# Reading an Antibody Interface Round by Round: The DUF4255 Domain

The target is a DUF4255 domain-containing protein from Acetobacteraceae.

Target sequence: MDGSILGDASLSLQRMLEDEIRISFPDTSVSLESPKLARPNAPGEMVVSLWLHRVSRQADMLNHPPRRIGPDRVEAPRLPIDLHFLATPLGGDAVTRQRLLGVTLQALQANAVLAADRLAAPLVAAGIDALRLHLEPYDTEDLARLWHALSEPFELCAAYVVDFVLLPAGSQPRPAARVVDRRLRFGAAPAVAG

Starting binder, an antibody with heavy chain H: and light chain L:, each numbered sequentially: VH: QVQLVQSGGEVKKPGASVKVSCKASGYIFRQSDISWVRQAPGQGLEWMGWISPRNGKTNYEQKFQGRVTMTTDTSTGTAYMELRSLTSDDTAVYYCARDNNEIYGPDPLDALDVWGQGTTVTVSS VL: DIQLTQSPDSLAVSLGERATINCKSSQSLYDEFFEFNELAWYQQKPGQPPKLLIYWGSTRASGVPDRFSGSGSGTDFTLTISSLQAEDVAVYYCQQRYTAPYTFGGGTKVDIK

In silico complex, binder last:
Amino acid sequence: MDGSILGDASLSLQRMLEDEIRISFPDTSVSLESPKLARPNAPGEMVVSLWLHRVSRQADMLNHPPRRIGPDRVEAPRLPIDLHFLATPLGGDAVTRQRLLGVTLQALQANAVLAADRLAAPLVAAGIDALRLHLEPYDTEDLARLWHALSEPFELCAAYVVDFVLLPAGSQPRPAARVVDRRLRFGAAPAVAG
Amino acid sequence: QVQLVQSGGEVKKPGASVKVSCKASGYIFRQSDISWVRQAPGQGLEWMGWISPRNGKTNYEQKFQGRVTMTTDTSTGTAYMELRSLTSDDTAVYYCARDNNEIYGPDPLDALDVWGQGTTVTVSS
Amino acid sequence: DIQLTQSPDSLAVSLGERATINCKSSQSLYDEFFEFNELAWYQQKPGQPPKLLIYWGSTRASGVPDRFSGSGSGTDFTLTISSLQAEDVAVYYCQQRYTAPYTFGGGTKVDIK
Repeated sequence: MDGSILGDASLSLQRMLEDEIRISFPDTSVSLESPKLARPNAPGEMVVSLWLHRVSRQADMLNHPPRRIGPDRVEAPRLPIDLHFLATPLGGDAVTRQRLLGVTLQALQANAVLAADRLAAPLVAAGIDALRLHLEPYDTEDLARLWHALSEPFELCAAYVVDFVLLPAGSQPRPAARVVDRRLRFGAAPAVAG
Repeated sequence: QVQLVQSGGEVKKPGASVKVSCKASGYIFRQSDISWVRQAPGQGLEWMGWISPRNGKTNYEQKFQGRVTMTTDTSTGTAYMELRSLTSDDTAVYYCARDNNEIYGPDPLDALDVWGQGTTVTVSS
Repeated sequence: DIQLTQSPDSLAVSLGERATINCKSSQSLYDEFFEFNELAWYQQKPGQPPKLLIYWGSTRASGVPDRFSGSGSGTDFTLTISSLQAEDVAVYYCQQRYTAPYTFGGGTKVDIK
């Protein structure tokens, strides 16, 4: 598992969102830049900024010893991180931005699970089965704090958290040594028939 | 400024329970976890567990499992730690701390970066 | 559980001299995915809560003087105070954040000689 999965996840989401938005807004693009950098220069241009602004650890899961699920079986390793995105329509007039946000929300809701056949190939090769998208329900005060951190005038936006669904270790979990019961030497334990 | 303000000290008898509050301000409460750490007189720091305000998920150190309950009230930005079936071994100062796990963002940091002032719990017969 | 052993238990250092505190982990704290060590250092002055000094093994927290530095990787970590000041009299703790329970070292008391 290499660190490029963050970029590959962002690219997968960009492609999905852009395809969905262009059904209604054919000339609109999705930028992975911050709202500040993505803001269009030309009058009438529309862009949705899909900005990965924060990555956090799910501390209870990262670097866990493999959990034992049977005498000779352990659960596959997991990558417990949350990706925090801000989707911000930019450009145009106010009503057009509101309509674009509506289409954006519709697209993100319709694609709340982005399955493997819609992911960048390196993600699938790294063992990612899906991306899951969840609306993050910020209240007004929280949004104000977030936009203050951006050092930009507030824009109407949607906040989403994305997490990774890992492929099961196939039908045959990898054998492992247990710290508590180590009479078996480190190495493979018998696979359970799947 | 980011602050964690804890409830006042308490004197308890063995077998009782204590509930310590931790009021957070100055940051987005649901973005960070809250860890609880205690320190017996003259002793080092002992991690008790954490709670995530975002989803209510908890992780307790094994010796407290079954005796501790951690909760949050996101409307007030307050975390709570309840420790039941107290013994004299539970006499300590109890701290809450913001458990920051931001790997990438405006202020990346991975540690207990802001601490409450501590709440002294004394268990005596 | 990961155990952290600090050494020495206490030390006395003259003002302006270097203080060195060691923390040894029972297993590696290096996160291969994010490529950093999951170790933090805290300072606790008498009657006060702990204060964060260092995270990720060597990154100084905001507002921490340059005389504090962290080094090491894997299982062996060091906190160095390059020129001890009177306000540095405290107990210093390491903490691992690699896996729960997020244990602390036993502490090192630093005094002025």

Both the structures and the outcomes below are computed by a prediction model, not measured, and real binding may differ.

## 1. L:E32→S

Predicted affinity annotation (L:E32→S): improvement over the parent, here the starting binder. The substitution sits in CDR-L1 and replaces a negatively charged side chain with a small polar one. Neither residue holds a lasting contact with the target. The pose shifts, and L:F34 gives up its packing against target L62. The contacts therefore do not explain the gain; the effect may be indirect. L:S32 is carried forward, and this variant becomes the parent.

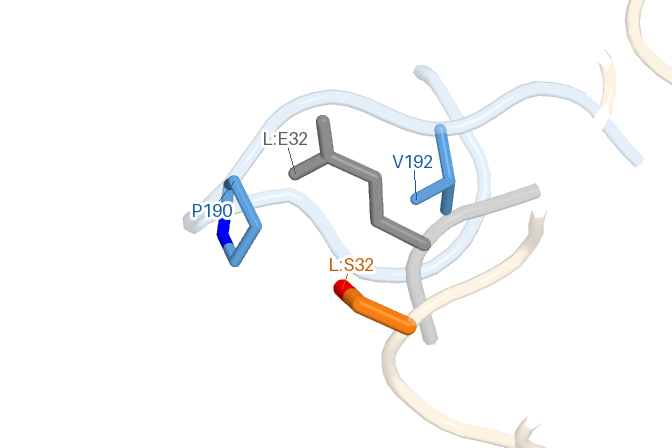
Close-up of L:E32→S, with the old side chain in gray, the new one in orange and target residues P190 and V192 in blue. Dashes in these pictures mark polar contacts in a single prediction; the text follows the consensus of the predictions, so the two can differ.

## 2. L:Q27→E, L:T99→L and L:Y102→D

It is the L:Q27→E, L:T99→L, L:Y102→D variant whose binding is assessed here, and that binding is predicted to be weaker than that of the parent. L:Q27, in CDR-L1, has no lasting target contact before or after. In CDR-L3, L:L99 gains packing against target N63, while L:D102 loses the light touch that tyrosine has with target R57 and L62. The pose also shifts, and the backbone hydrogen bond from H:G26 to target R145 disappears. Losing the broad aromatic ring at L:102 may contribute, but the three substitutions arrive together and cannot be separated. The parent stays.

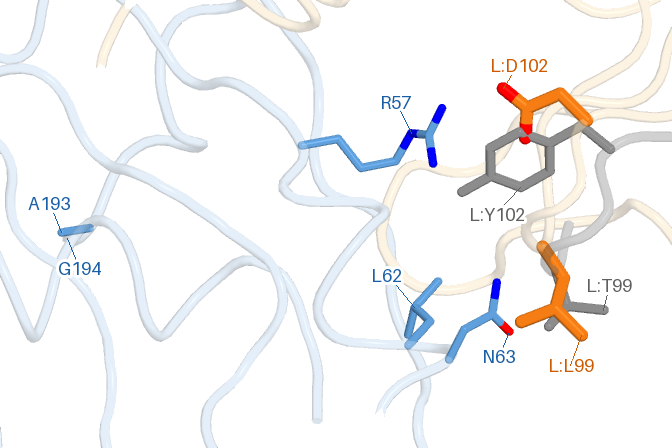
Close-up of L:T99→L and L:Y102→D, with target residues R57, L62, N63, A193 and G194.

## 3. H:Y27→S, H:I28→V and L:D31→N

Think of H:Y27→S, H:I28→V, L:D31→N as a large predicted downgrade to binding. In the parent, H:I28 in CDR-H1 lies against target Y138, D142, R145 and L146; H:V28 holds none of these. H:Y27 only grazes R145, and H:S27 only grazes E141. In CDR-L1, L:N31 makes a faint contact with L79 where L:D31 had none. The pose shifts, costing the H:G26 bond to R145 and the contacts of H:Q31 with target R54 and Y138. A plausible reading is that the smaller side chains give CDR-H1 too little greasy surface to hold its place, though the trio hides each share. The parent is unchanged.

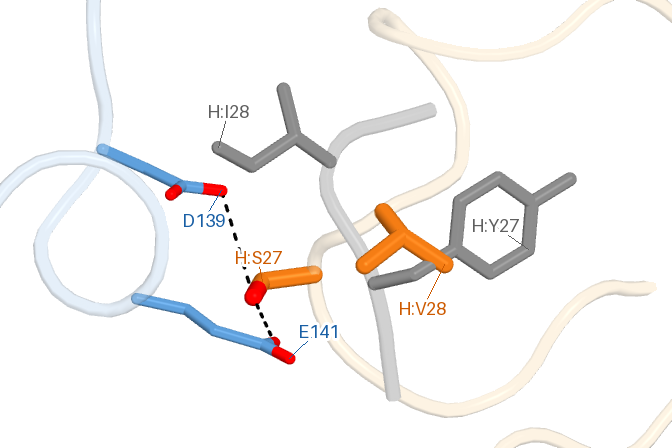
Close-up of H:Y27→S and H:I28→V, the old binder laid onto the new pose, with target residues D139 and E141.

## 4. H:Y104→F

H:Y104→F leaves the binder a much weaker binder, by prediction. The substitution removes one hydroxyl from a CDR-H3 side chain and keeps the aromatic ring. Tyrosine and phenylalanine alike make a backbone-to-backbone hydrogen bond with target V55 and pack against it. After a shift in pose, L:Y102 even gains a hydrogen bond to the backbone of target A59 and packs there. Nothing in these contacts accounts for so large a loss. The substitution is not kept.

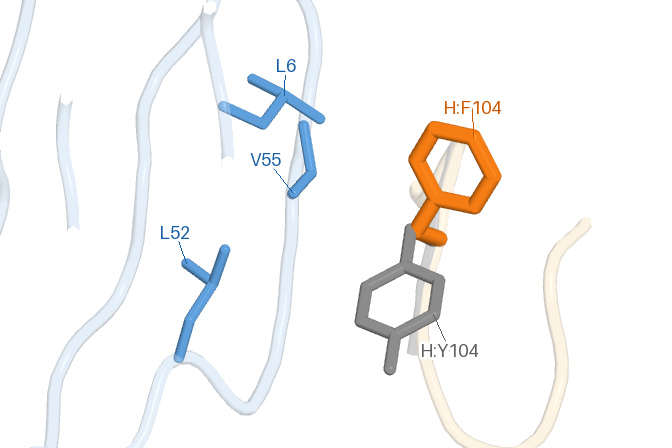
Close-up of H:Y104→F, with target residues L6, L52 and V55.

## 5. L:A100→L

Predicted affinity annotation (L:A100→L): no clear departure from the parent. Alanine at this CDR-L3 position has no lasting contact, whereas leucine packs against target L62, greasy against greasy. The pose shifts, and both H:N101 and L:Y102 gain hydrogen bonds to target R57. On paper that is a richer interface, yet the prediction barely moves; perhaps the shift costs something elsewhere that the contacts do not show. The parent keeps L:A100.

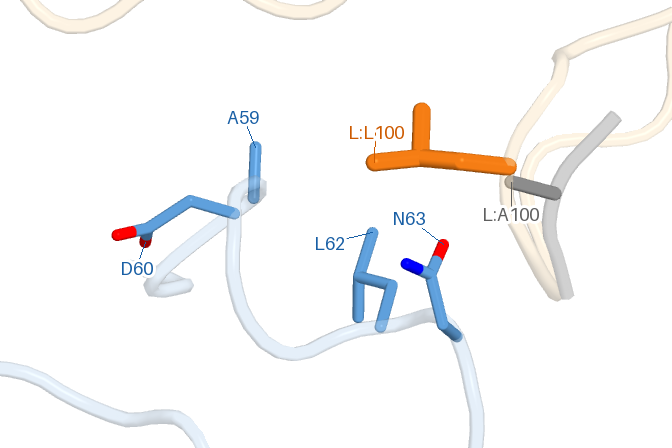
Close-up of L:A100→L, with target residues A59, D60, L62 and N63.

## 6. L:D31→N

It is the L:D31→N variant whose binding is assessed here, and that binding is predicted to be weaker than that of the parent. This is the CDR-L1 substitution from round 3, now alone. It swaps a negative charge for a neutral amide of similar size. L:D31 has no lasting target contact, while L:N31 forms a hydrogen bond to target N63. A gained bond alongside a weaker prediction is a useful warning: contacts cannot simply be added up. The pose shifts, but the listed contacts do not explain the loss. L:D31 remains in the parent.

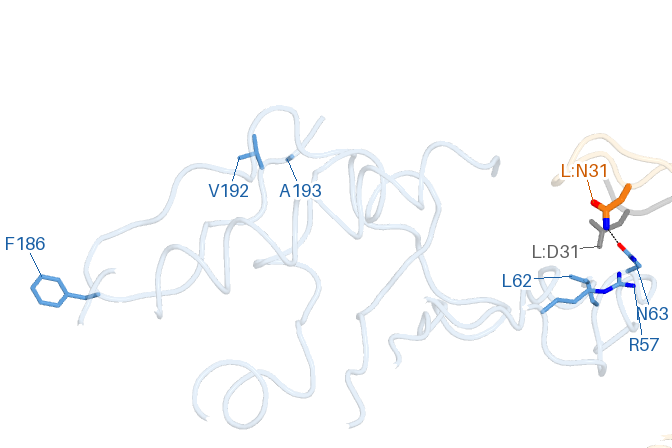
Close-up of L:D31→N, with target residues R57, L62, N63, F186, V192 and A193.

## 7. H:R54→G, H:I103→F and L:F33→L

Think of H:R54→G, H:I103→F, L:F33→L as a large predicted downgrade to binding. The model no longer settles on a trustworthy pose, so only the parent's contacts can be read. There, H:R54 in CDR-H2 forms a salt bridge with target D82 and packs against E136. H:I103 in CDR-H3 bonds backbone to backbone with V55 and packs against V55, S56 and R57. L:F33 in CDR-L1 covers M1, D2, I5, L79 and I81. Glycine cannot supply arginine's positive charge, a likely part of the loss, but the three effects are not separated. The parent stands.

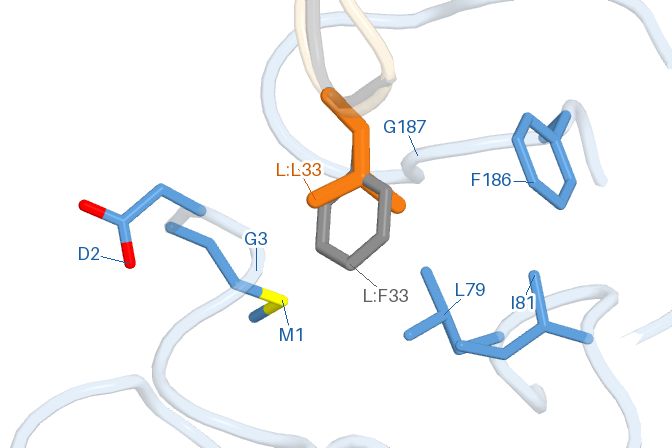
Close-up of L:F33→L, the variant laid onto the earlier design's pose, with target residues M1, D2, G3, L79, I81, F186 and G187.

## 8. H:Q31→L, H:R54→Y and H:Y104→F

H:Q31→L, H:R54→Y, H:Y104→F leaves the binder a much weaker binder, by prediction, again with no reliable pose. In the parent, H:Q31 in CDR-H1 makes a backbone hydrogen bond to target R54, packs against it and hydrogen-bonds to Y138. H:R54 pairs with D82, and H:Y104 sits on V55. Leucine cannot hydrogen-bond through its side chain and tyrosine lacks arginine's charge, so lost polar pairing is a reasonable suspect. H:Y104→F was already costly alone in round 4, however, so the blame cannot be divided. None of the three is kept.

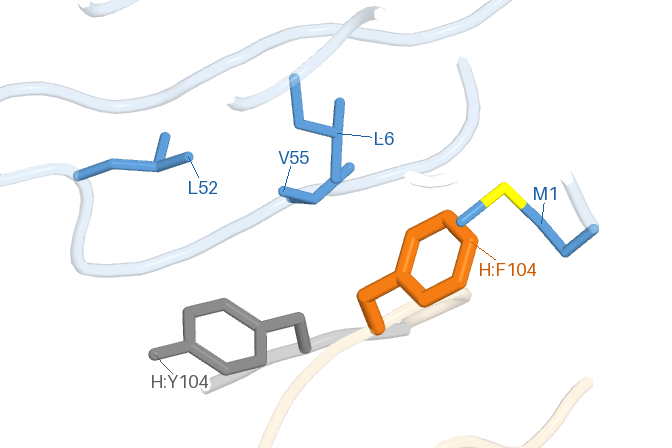
Close-up of H:Y104→F, with target residues M1, L6, L52 and V55.

## 9. H:R30→Y

Predicted affinity annotation (H:R30→Y): decline from the parent. H:R30, in CDR-H1, forms a salt bridge with target E136 and packs against P137. H:Y30 keeps P137 and adds Y138, but it has no charge to offer E136. In the shifted pose, H:R54 also ends up near target R54, positive beside positive. Trading a charge pair for aromatic packing probably explains part of the decline. H:R30 stays in the parent.

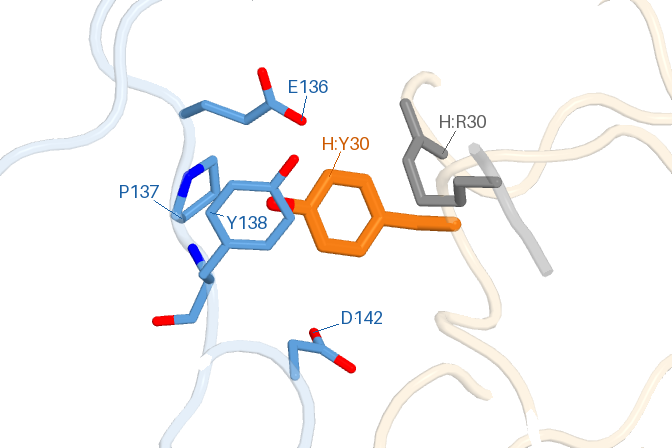
Close-up of H:R30→Y, with target residues E136, P137, Y138 and D142.

## 10. H:Y104→I

It is the H:Y104→I variant whose binding is assessed here, and that binding is predicted to be much weaker than that of the parent. Isoleucine replaces the aromatic ring with a branched aliphatic chain, yet it keeps both the backbone pairing with target V55 and the packing there. As the pose shifts, H:R30 gains a salt bridge with D142 and H:G26 loses its bond to R145. That lost bond may matter, but it seems too little for a drop this large. As in round 4, the local contacts survive while the prediction falls. The parent keeps H:Y104.

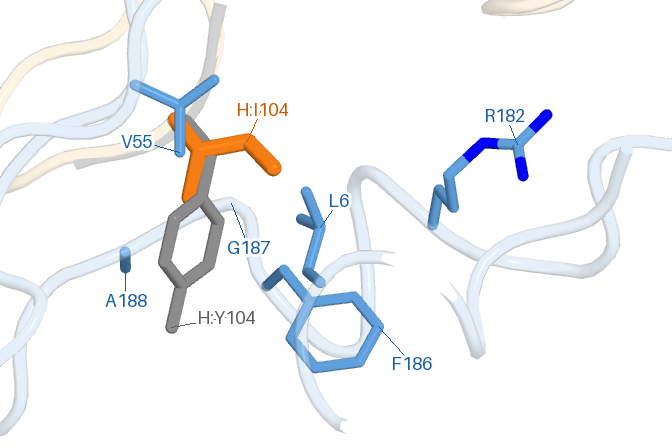
Close-up of H:Y104→I, the old binder laid onto the new pose, with target residues L6, V55, R182, F186, G187 and A188.

## 11. L:F33→R

Think of L:F33→R as a roughly neutral substitution for binding, as predicted. The parent's phenylalanine packs against target M1, D2, I5, L79 and I81. Arginine keeps only L79 from that set, but it hydrogen-bonds to N63 and to the backbone of R78. The pose shifts, and L:Y102 gains a hydrogen bond to the backbone of A59. New polar contacts seem to offset the lost greasy ones. With no clear gain, the parent retains L:F33.

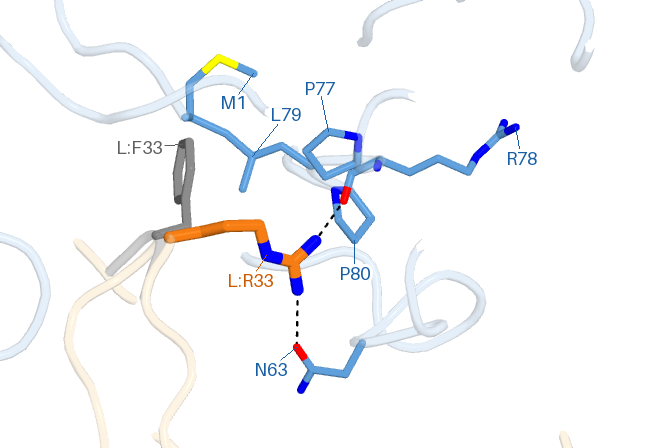
Close-up of L:F33→R, the old binder laid onto the new pose, with target residues M1, N63, P77, R78, L79 and P80.

## 12. H:G26→V, H:Q31→E and L:Y98→N

H:G26→V, H:Q31→E, L:Y98→N leaves the binder a much weaker binder, by prediction, and its pose cannot be trusted. In the parent's CDR-H1, the backbone of H:G26 hydrogen-bonds to target R145, and H:Q31 engages R54 and Y138. L:Y98, in CDR-L3, has no lasting contact in this parent. Valine adds bulk where glycine has no side chain, which may disturb the loop. Glutamate's charge ought to suit target R54, so charge alone does not explain the result, and the substitutions remain entangled. The parent is unchanged.

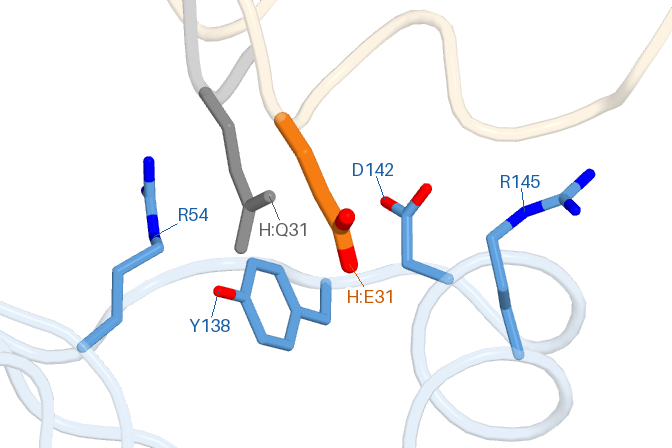
Close-up of H:Q31→E, with target residues R54, Y138, D142 and R145.

## 13. H:Q31→G

Predicted affinity annotation (H:Q31→G): large decline from the parent. This round isolates the CDR-H1 position. Glycine removes the side chain that hydrogen-bonds to target Y138 and helps pack against R54, and the model finds no dependable pose. The likely lesson is that this polar side chain does real work in the predicted interface. H:Q31 stays.

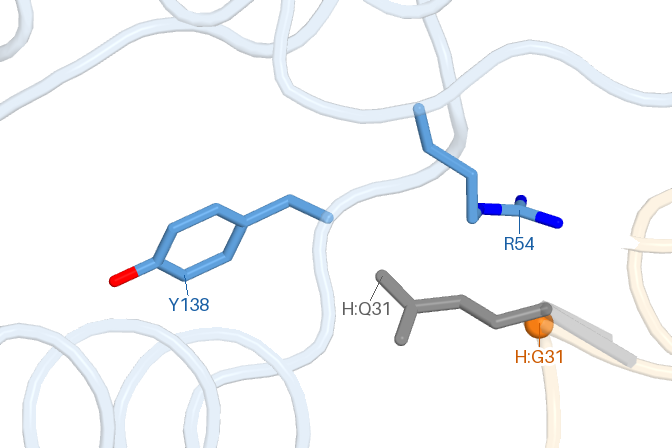
Close-up of H:Q31→G, with target residues R54 and Y138.

## 14. H:G105→E, L:Y98→W and L:Y102→N

It is the H:G105→E, L:Y98→W, L:Y102→N variant whose binding is assessed here, and that binding is predicted to be much weaker than that of the parent. H:G105 in CDR-H3 only skims target H53 and R54, L:Y98 has no lasting contact, and L:Y102 lightly meets R57 and L62. The variant has no dependable pose. A bulkier, charged side chain at H:105 may crowd the loop, but nothing here separates the three. The parent stays.

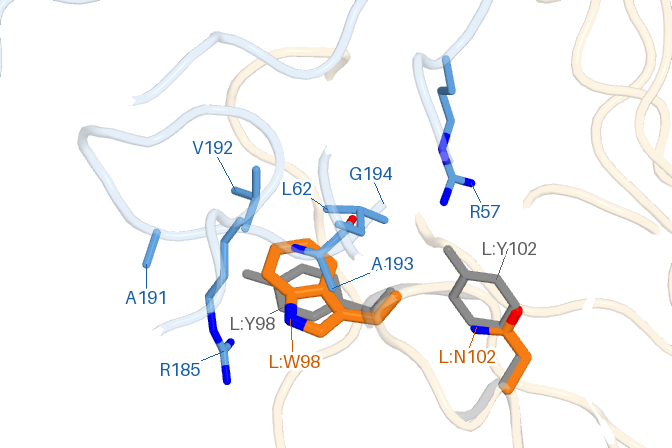
Close-up of L:Y98→W and L:Y102→N, the variant laid onto the earlier design's pose, with target residues R57, L62, R185, A191, V192, A193 and G194.

## 15. L:R97→Y

Think of L:R97→Y as a predicted downgrade to binding. In CDR-L3, the backbone of L:R97 hydrogen-bonds to target R57, even though the two arginines bring like charges together. Tyrosine relieves that repulsion, but after the pose shifts it merely skims R57 and the backbone bond is gone. Losing the bond may outweigh the relief. The parent keeps L:R97.

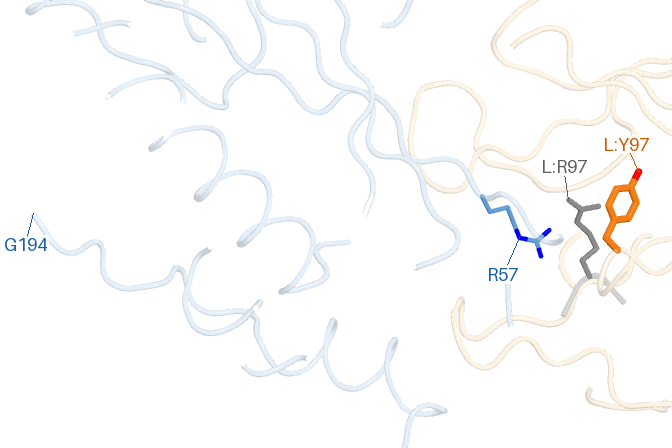
Close-up of L:R97→Y, with target residues R57 and G194.

## 16. H:I103→V, H:Y104→F and L:A100→L

H:I103→V, H:Y104→F, L:A100→L leaves the binder a stronger binder, by prediction. H:V103 keeps isoleucine's backbone pairing with target V55 and its packing against V55, S56 and R57. H:F104 likewise keeps its hold on V55. L:L100 lightly touches A59 and D60. The pose shifts, and H:N101 and L:Y102 gain hydrogen bonds to R57. Those bonds also appeared in round 5 without a gain, so they are not a sufficient explanation. H:Y104→F was costly alone; the slimmer valine beside it may help accommodate it, but H:I103→V is never tested by itself. All three join L:S32 in the new parent.

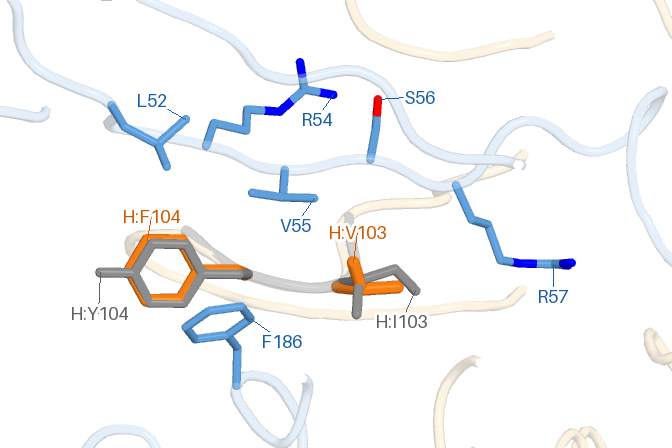
Close-up of H:I103→V and H:Y104→F, the old binder laid onto the new pose, with target residues L52, R54, V55, S56, R57 and F186.

## The best design

The last parent is the overall best, predicted to bind far more strongly than the starting binder. It carries L:E32→S, H:I103→V, H:Y104→F and L:A100→L.

Final binder: VH: QVQLVQSGGEVKKPGASVKVSCKASGYIFRQSDISWVRQAPGQGLEWMGWISPRNGKTNYEQKFQGRVTMTTDTSTGTAYMELRSLTSDDTAVYYCARDNNEVFGPDPLDALDVWGQGTTVTVSS VL: DIQLTQSPDSLAVSLGERATINCKSSQSLYDSFFEFNELAWYQQKPGQPPKLLIYWGSTRASGVPDRFSGSGSGTDFTLTISSLQAEDVAVYYCQQRYTLPYTFGGGTKVDIK

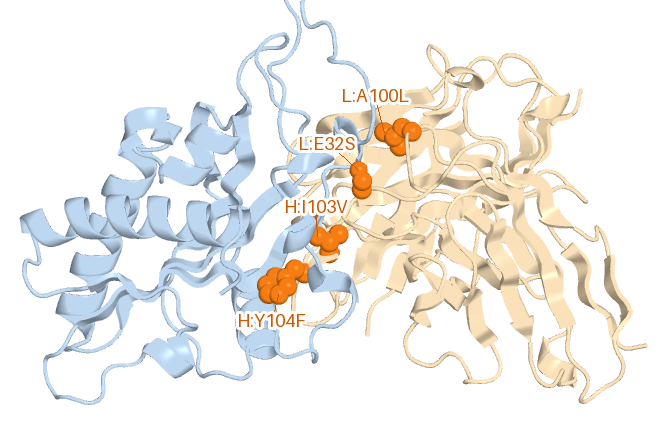
The whole final complex, with the target in pale blue, the binder in pale orange and the side chains that differ from the start as orange spheres.

## What this target wants from a binder

The predictions favor a CDR-H3 that runs its backbone along target V55 and R57, through H:N101, H:V103 and H:F104. Small greasy side chains suit H:103. At H:104, phenylalanine succeeds only alongside H:V103 and L:L100; alone, phenylalanine and isoleucine both fail, so treat these neighbors as a set.

Charge matters around that strand. Target R57 meets acidic H:D110 and L:E38, target R54 meets H:E102, and target D60 meets H:K57. These partners are never varied, so their importance is inferred from contacts alone. H:R54 faces acidic D82 and E136, and both variants lacking its charge fare badly, though always in company. A positive charge at H:30 is also favored over tyrosine.

In CDR-H1, keep glutamine at H:31: glycine alone is costly, and leucine and glutamate fail in combinations. Isoleucine at H:28 offers greasy cover for Y138 and L146, while valine is seen only in a losing trio.

On the light chain, keep L:R97 for its backbone bond to R57, and keep L:D31, although contacts do not explain why. L:F33 tolerates arginine. Retaining the tyrosines at L:98 and L:102 is prudent but not proven, since their replacements always came with others.

Avoid stripping charge or polar side chains from the heavy-chain contacts, and avoid judging a substitution by its new contacts alone: several variants gain bonds without any predicted gain in binding.